Student: What is the target?

Tutor: It is a bacterial (S)-ureidoglycine aminohydrolase cupin domain-containing protein, possibly just one domain of it. The site centres on its C-terminal strand, with nearby loops, a short helix and a strand near the N-terminus.

Student: Here are the sequences.

Target: MIMKIIKKNQVEKVKNSHTCMVMEYPLRDTEINGAIAEILGRYPHEGWIMNMICKELVYVLSGKVDLAVLGKKVKLEEGDEAIIMPKEKFYWEGRCKLFIACTPAWCSSQYKEEV

Starting minibinder, 93 residues: GKEKILRLEIEIELSEDDVVIYIVLVYEDVPFDRPDRGFRRVKKALREIKREALKKPLEEKIKVVKEAKKKLKKLFKKLGMKFEGLKSEVVAN

Structure prediction before any mutation:
């Protein structure tokens, strides 16, 4: 197996919403992937999101954010880390940058938004 | 830039006491949703369907969802979006 590298000029910017910009690193591994997310308010704007299959590991690179999961709200700040488990409904609220890793690798077909 | 058609699948779970609606984004080459006016209008329509169905017993919830399929198909066409389908399922209380 060979190391996979994405340099910063290969990153794809994806706007999830007014309040969430994601930098995707297309490493093309099936077992793990990573991204940087910038949260500028509540994401999603209304409702909840969840991964049906992926664990989502999150590290706060900068700023402060609330993470709401299944009726519990936790304040996170720079240096804090959390794992959001599959099928847990969540939302973000705050202003921060996050490093996000998913295992297995994230794909849209397992990602849902509850209205 | 690139021209993309927003592709959505709608999943609805019905029980006696609840209506849960999910939007699943069906992108082939972009992992996340694009916020736009069309996406917000679809969410608004889904919230209205949810509110109507929540007021009814389970058998009537099923009818509300069946009729909503027609409305959503028309809305997607108006917005230039691809309607992948609506899946509904009765779930345990």

How do they meet?

Tutor: All the structures and binding effects we discuss are computed predictions, not measurements. The binder's second strand pairs with the target's last, with backbone hydrogen bonds from binder Ile21 and Ile23 to target Val115 and Glu113. The binder's first helix also touches those target residues, and the loop before it reaches target Asn16 and Trp106. Each step edits the baseline, meaning the best binder so far.

Student: What does L25D+Y27D+F83G do?

Tutor: It comes out about level in the prediction, so the baseline stays. Binder residue 25 bonds to target Ser108 through its backbone, which aspartate does just as leucine does. Binder residue 27 only grazes that serine either way, and residue 83 has no lasting target contact.

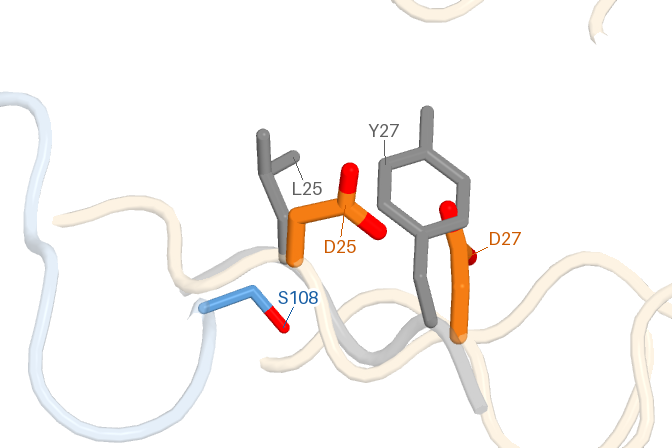
Binder edits L25D and Y27D near target Ser108, with old side chains gray, new ones orange and target residues blue. The close-ups each come from a single predicted structure, whose polar contacts are dashed; the text counts only contacts that most of the models share.

Student: And I23G+R47Q?

Tutor: It falls far behind in the prediction. In the baseline, binder Ile23 and Arg47 both rest against target Val115, and the arginine forms a salt bridge with target Glu46. The variant cannot be placed reliably. Glycine probably loosens the pairing strand and its packing, while glutamine gives up the charge, but their shares are unknown.

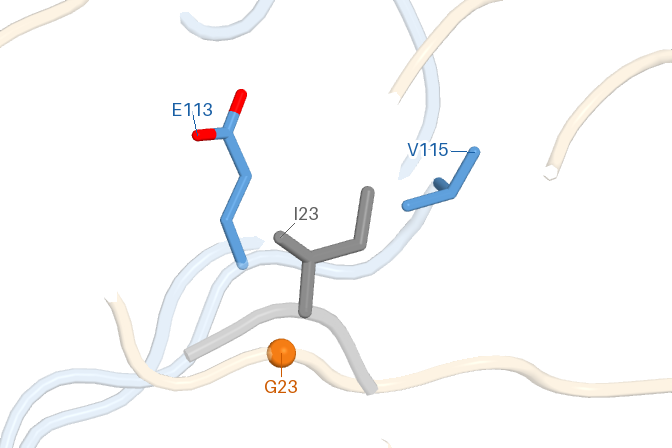
Binder edit I23G with target Glu113 and Val115.

Student: What about D33E+P35D?

Tutor: The modelled interface improves, and this becomes the baseline. Binder Glu33 reaches target Lys15, where the shorter aspartate has no stable contact. Binder Pro35 lies against target Asn16; Asp35 instead touches target Ser17 and makes a backbone hydrogen bond and a salt bridge with Lys15. The unedited binder Arg34 also gains hydrogen bonds to target Lys15 and Asn16. Removing proline's constraint may let the loop settle along the target, though neither edit is tested alone.

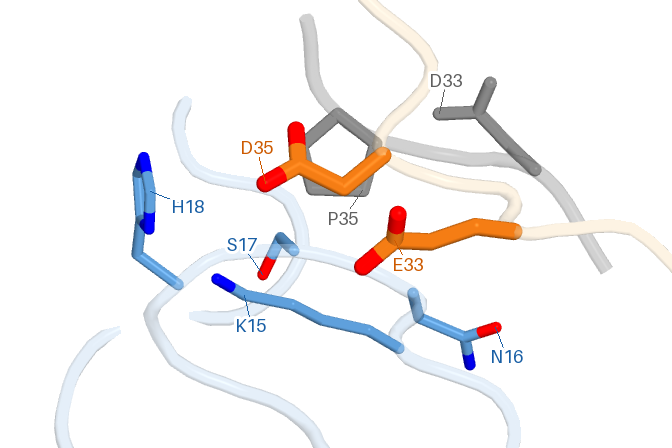
Binder edits P35D and D33E with target Lys15, Asn16, Ser17 and His18.

Student: How does Y22M+R34T fare?

Tutor: The predicted effect is negative. Binder Met22 keeps the tyrosine's contacts with target Met50, Lys112 and Glu114 but loses Lys89. Binder Thr34 keeps none of the arginine's hold on target Val14, Lys15 and Asn16, and binder Asp35 leaves target Ser17. The lost ring, the looser loop or both could be responsible.

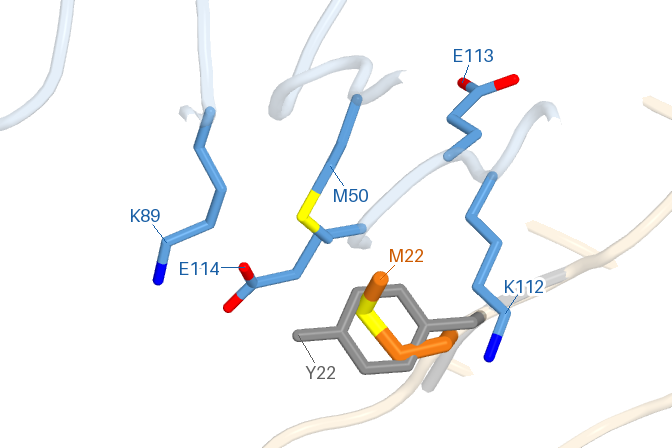
Binder edit Y22M among target Met50, Lys89, Lys112 and Glu114.

Student: What happens with Y22F+Y27W?

Tutor: Predicted binding is about unchanged, so neither edit is kept. Binder Phe22 still covers target Met50, Lys112 and Glu114 without tyrosine's hydrogen bond to Lys89, suggesting that the hydroxyl is dispensable. Binder Trp27 touches target Ser108 more lightly than tyrosine does, and binder Arg34 loses its hydrogen bond to target Asn16.

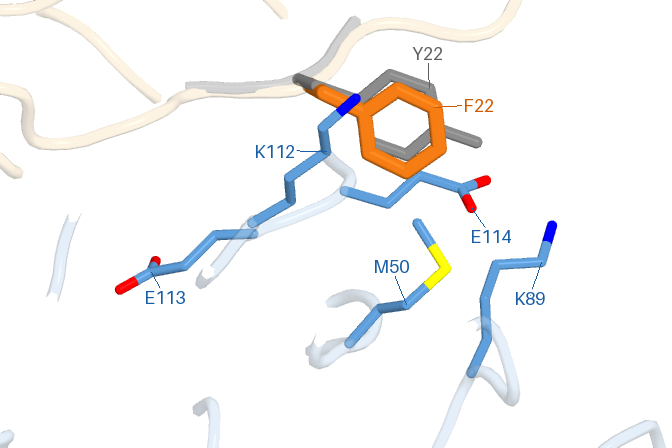
Binder edit Y22F among target Met50, Lys89, Lys112 and Glu114.

Student: And Y22K+I23K+K50Q?

Tutor: It is far less likely to bind, by the model, and has no dependable placement. Judging from the baseline, one new lysine would sit near target Lys89 and Lys112, inviting repulsion, and the other would replace hydrophobic packing on target Val115. Binder Lys50's hydrogen bond to that valine's backbone is also at stake.

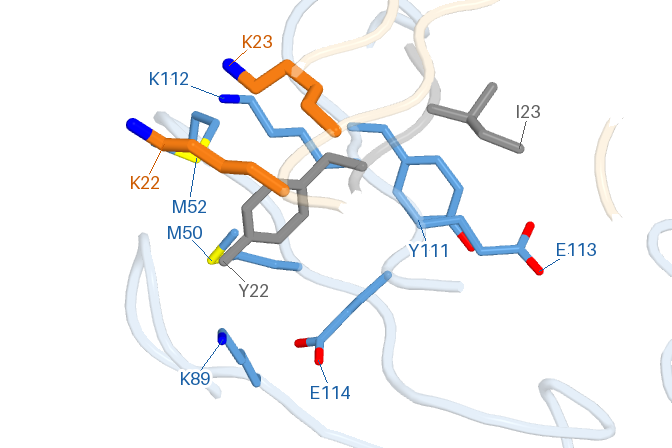
Binder edits Y22K and I23K, overlaid on the baseline pose, near target Met50, Lys89, Lys112, Glu113 and Glu114.

Student: What comes of E11D+I21Y?

Tutor: It is expected to reduce affinity greatly. In the baseline, binder Glu11 forms a salt bridge with target Lys112, and binder Ile21 pairs with and leans on target Val115. Aspartate may be too short and tyrosine too bulky, but the variant's position is too uncertain to check either idea.

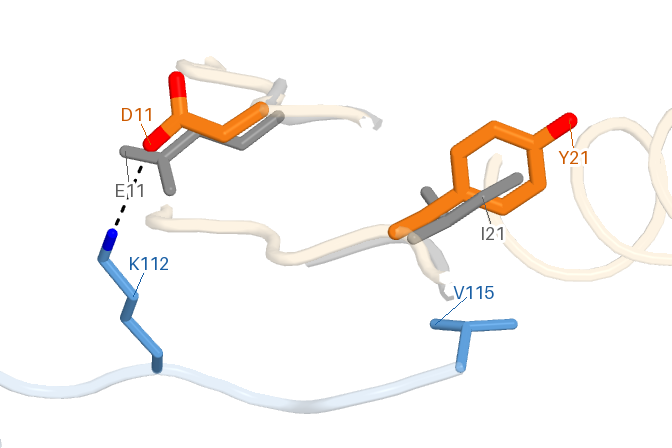
Binder edits I21Y and E11D with target Lys112 and Val115.

Student: How about V20S+L25A+F39Y?

Tutor: It comes out ahead in the prediction, and all three edits join the baseline. On the binder's helix, Phe39 only brushes target Glu113, whereas Tyr39, with its added hydroxyl, hydrogen-bonds to it. Binder Ser20 and Ala25 make lighter contact than their predecessors with target Glu114 and Ser108, respectively, but binder Val26 now settles against target Ser109. Either gain could explain the result.

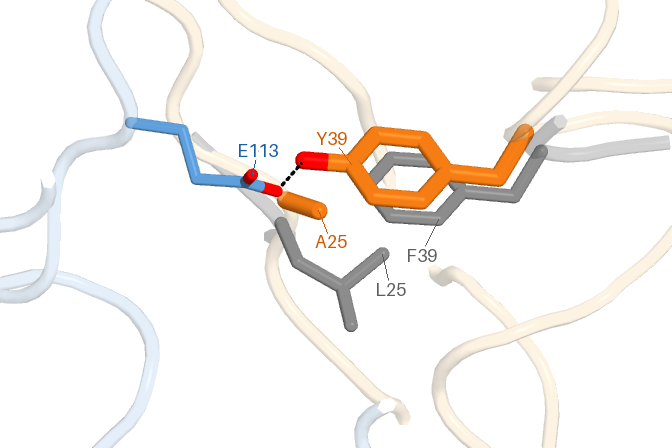
Binder edits L25A and F39Y, shown with target Glu113.

Student: What does A25D+P31G+R34K do?

Tutor: The modelled interface deteriorates, and the binder shifts. Binder Arg34 lies against target Val14, Asn16 and Tyr111, with hydrogen bonds to Lys15 and Asn16; lysine merely skims Asn16, so positive charge alone seems insufficient. Binder Gly31 also loses proline's contact with target Val14, while binder Asp25, like alanine, hardly engages the target.

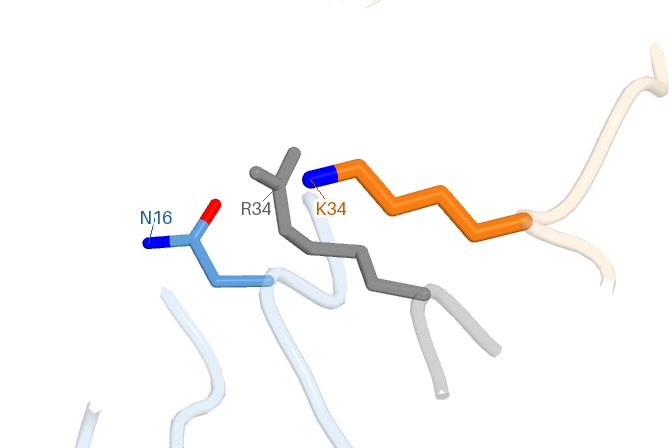
Binder edit R34K near target Asn16, with the old binder overlaid on the new pose.

Student: And Y27M+L46V?

Tutor: This step comes out behind in the prediction. Binder Met27 has less contact with target Ser108 than tyrosine has, and binder Val26 leaves target Ser109. Binder Val46 still meets target Val115, as leucine does. New polar contacts appear, including a salt bridge from binder Arg34 to target Glu113, but apparently do not repay the lost packing.

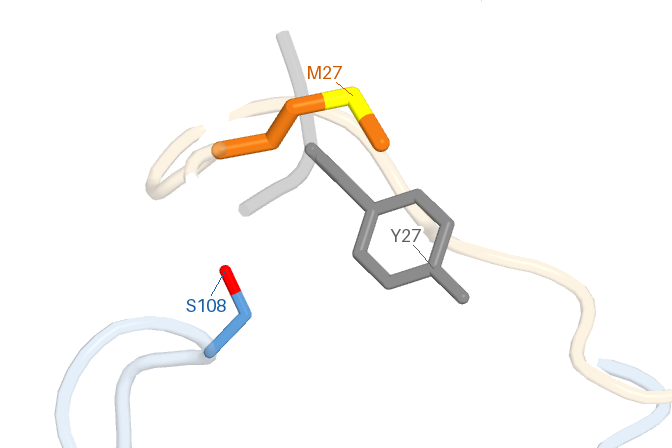
Binder edit Y27M beside target Ser108.

Student: What about Y22Q+Y27E?

Tutor: The predicted effect is strongly negative. Binder Gln22 hydrogen-bonds to target Lys112 but gives up the tyrosine's contacts with Met50 and Lys89. Binder Glu27 leaves target Ser108, and binder Val26 leaves target Ser109. A flexible polar side chain is probably a poor substitute for a ring against methionine, though both edits may contribute.

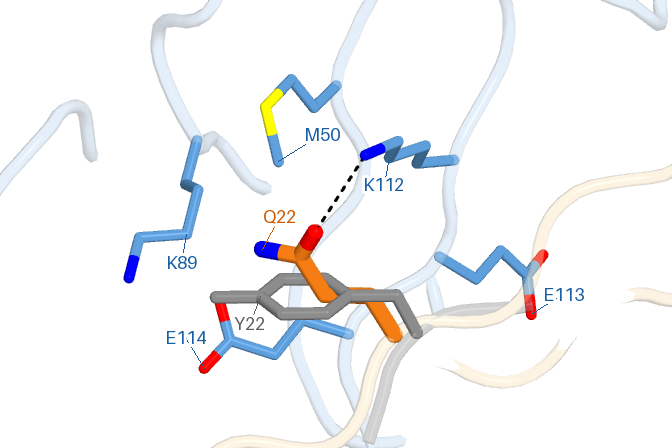
Binder edit Y22Q among target Met50, Lys89, Lys112 and Glu114.

Student: How does F32D+R34N+Y39F compare?

Tutor: By the model, it is less likely to bind. All three binder positions disengage: residue 32 loses its backbone bond to target Lys15, residue 34 its network around target Asn16, and residue 39 the hydroxyl that bonds to target Glu113. The cost cannot be assigned to any one.

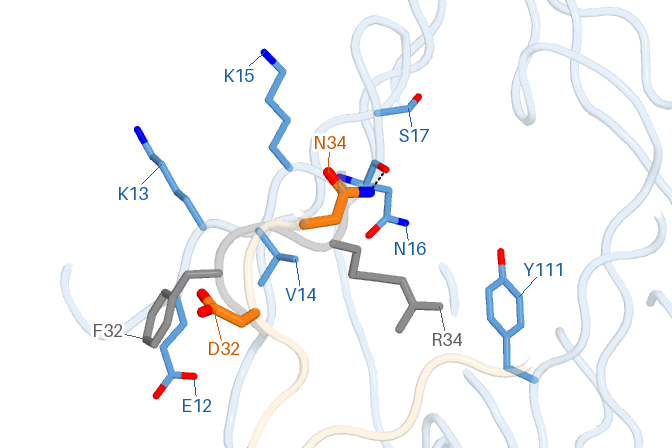
Binder edits R34N and F32D with target Glu12 through Ser17 and Tyr111.

Student: And V26Q+R34I?

Tutor: The modelled interface deteriorates sharply. Binder Val26 sits against target Ser109, while glutamine only grazes it and Ser108. Binder Ile34 retains contact with target Asn16 but none of arginine's hydrogen bonds. A short, branched hydrocarbon probably lacks the reach and polar tip this surface suits.

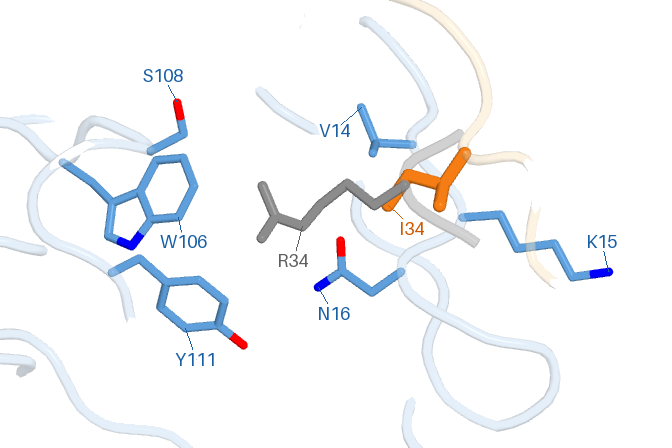
Binder edit R34I with target Val14, Lys15, Asn16, Trp106 and Tyr111.

Student: What happens with I21M+V24L+L46F?

Tutor: It lands far behind in the prediction. Binder Met21 and Phe46 preserve the contacts with target Val115. Binder Leu24 keeps target Ser109 but loses valine's contact with target Lys112, and binder Val26 comes off that serine. These modest changes do not fully explain so large a drop; crowding by larger side chains is one possibility.

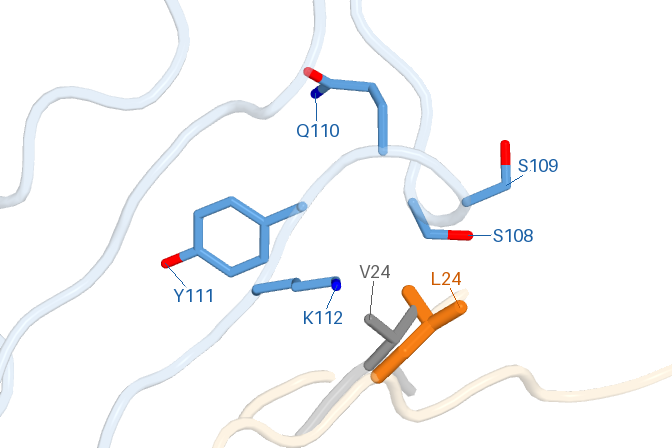
Binder edit V24L beside target Ser108 through Lys112.

Student: What does E11R+A25L+E33L do?

Tutor: It is expected to reduce affinity by a wide margin. Binder Arg11 puts a positive charge beside target Lys112, plausibly turning glutamate's attraction into repulsion. Binder Leu33 loses the contact with target Lys15. Binder Leu25 only brushes the region around target Ser108, while its neighbours Val24 and Val26 both lose target Ser109.

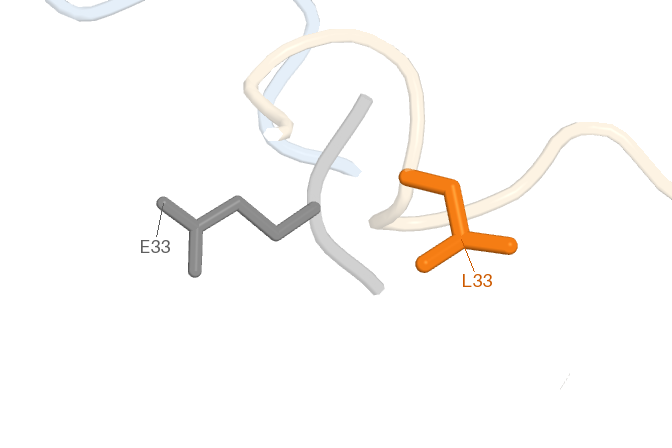
Binder edit E33L, with the old binder overlaid on the new pose.

Student: And I21M+R34L+D35I?

Tutor: The model makes it much less likely to bind. Binder Met21 keeps the backbone bond to target Val115, but binder Leu34 and Ile35 lose their predecessors' contacts along target Val14 through Ser17, including backbone bonds to Lys15. Release of this part of the loop is the likeliest explanation.

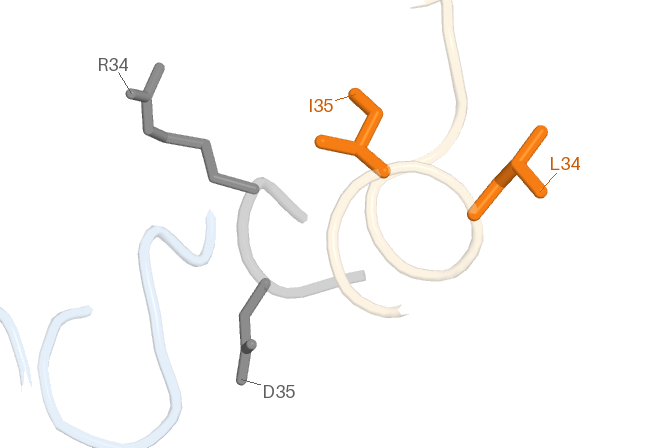
Binder edits R34L and D35I, with the old binder overlaid on the new pose.

Student: How does Y22E+Y27N fare?

Tutor: Its predicted effect is negative. Binder Glu22 makes salt bridges with target Lys89 and Lys112, but loses the ring's contact with target Met50 and lies near the like-charged Glu114. Binder Asn27 loosens from target Ser108, and binder Val26 from target Ser109. The added charge pairs apparently cannot cover those costs.

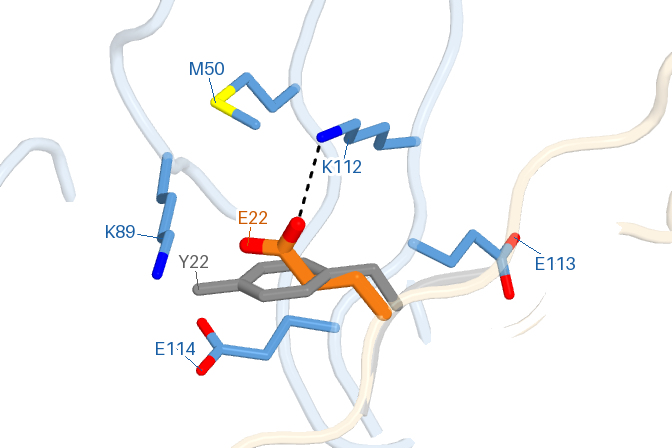
Binder edit Y22E among target Met50, Lys89, Lys112 and Glu114.

Student: What about V30N+D35L?

Tutor: It roughly ties in the prediction, and the baseline stands. Binder Asn30 loses valine's contact with target Glu12. Binder Leu35 lacks aspartate's backbone bond to target Lys15 but rests against both Lys15 and Ser17. So aspartate does not seem essential there.

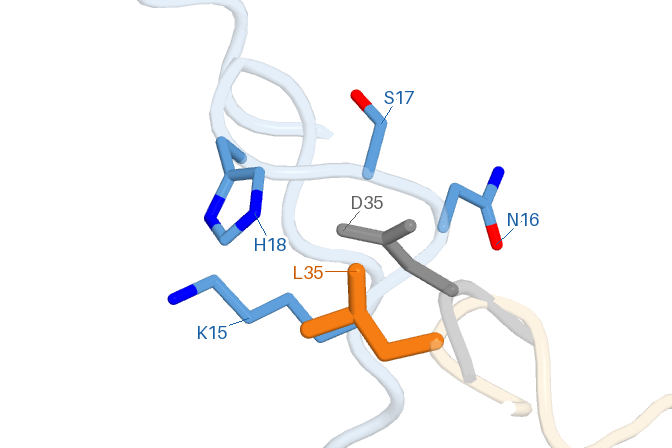
Binder edit D35L with target Lys15, Asn16, Ser17 and His18.

Student: And Y22F+F32A?

Tutor: It is expected to enhance affinity and becomes the baseline. Binder Phe22 drops the hydrogen bond to target Lys89 while staying against Met50, Lys112 and Glu114. Binder Ala32 keeps the backbone bond to target Lys15. Elsewhere, binder Ser20 gains a hydrogen bond to target Glu114, and binder Lys43 gains packing against target Glu113. Since Y22F comes out level alongside Y27W, the smaller loop residue may help, but the backgrounds differ and neither edit is isolated.

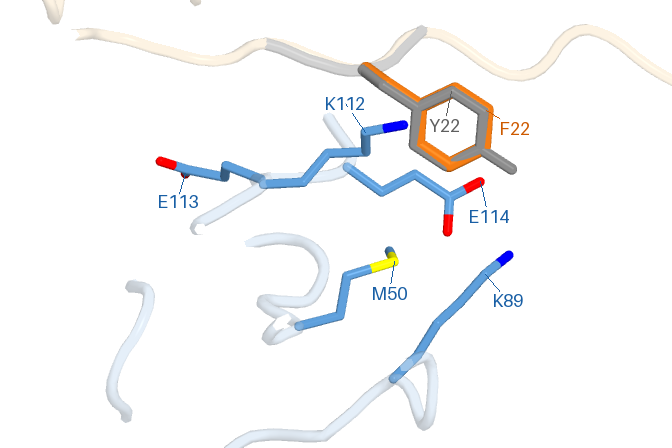
Binder edit Y22F with target Met50, Lys89 and Lys112 through Glu114.

Student: Which design ranks highest overall?

Tutor: That one, which comes out far ahead of the start in the prediction. It carries V20S+Y22F+L25A+F32A+D33E+P35D+F39Y.

Its sequence: GKEKILRLEIEIELSEDDVSIFIVAVYEDVPAERDDRGYRRVKKALREIKREALKKPLEEKIKVVKEAKKKLKKLFKKLGMKFEGLKSEVVAN

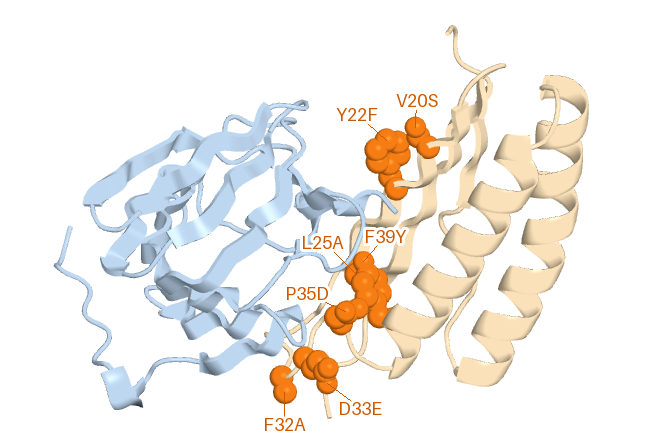
The whole final complex, with the target pale blue, the binder pale orange and side chains that differ from the start as orange spheres.

Student: What does this target want from a binder?

Tutor: Because the edits come in groups, preferences at single positions are inferences. The predictions favor a strand paired with the target's C-terminus, carrying branched hydrophobic side chains at binder Ile21, Ile23, Val24 and Val26, and an aromatic ring at binder position 22 against target Met50. Binder Leu46, Arg47 and Lys50 surround target Val115. Polar partners line the edges: binder Glu11 for target Lys112, binder Tyr39 and Lys43 for target Glu113, and binder Arg47 for target Glu46.

They also favor a loop whose backbone bonds to target Lys15 and Asn16, with binder Glu33 and especially Arg34, which is never replaced without the design falling behind. Binder position 32 can be small, and 35 accepts aspartate or leucine.

The predictions argue against glycine or lysine at binder position 23, non-aromatic residues at 22, positive charge facing target Lys112, and extra bulk around target Val115.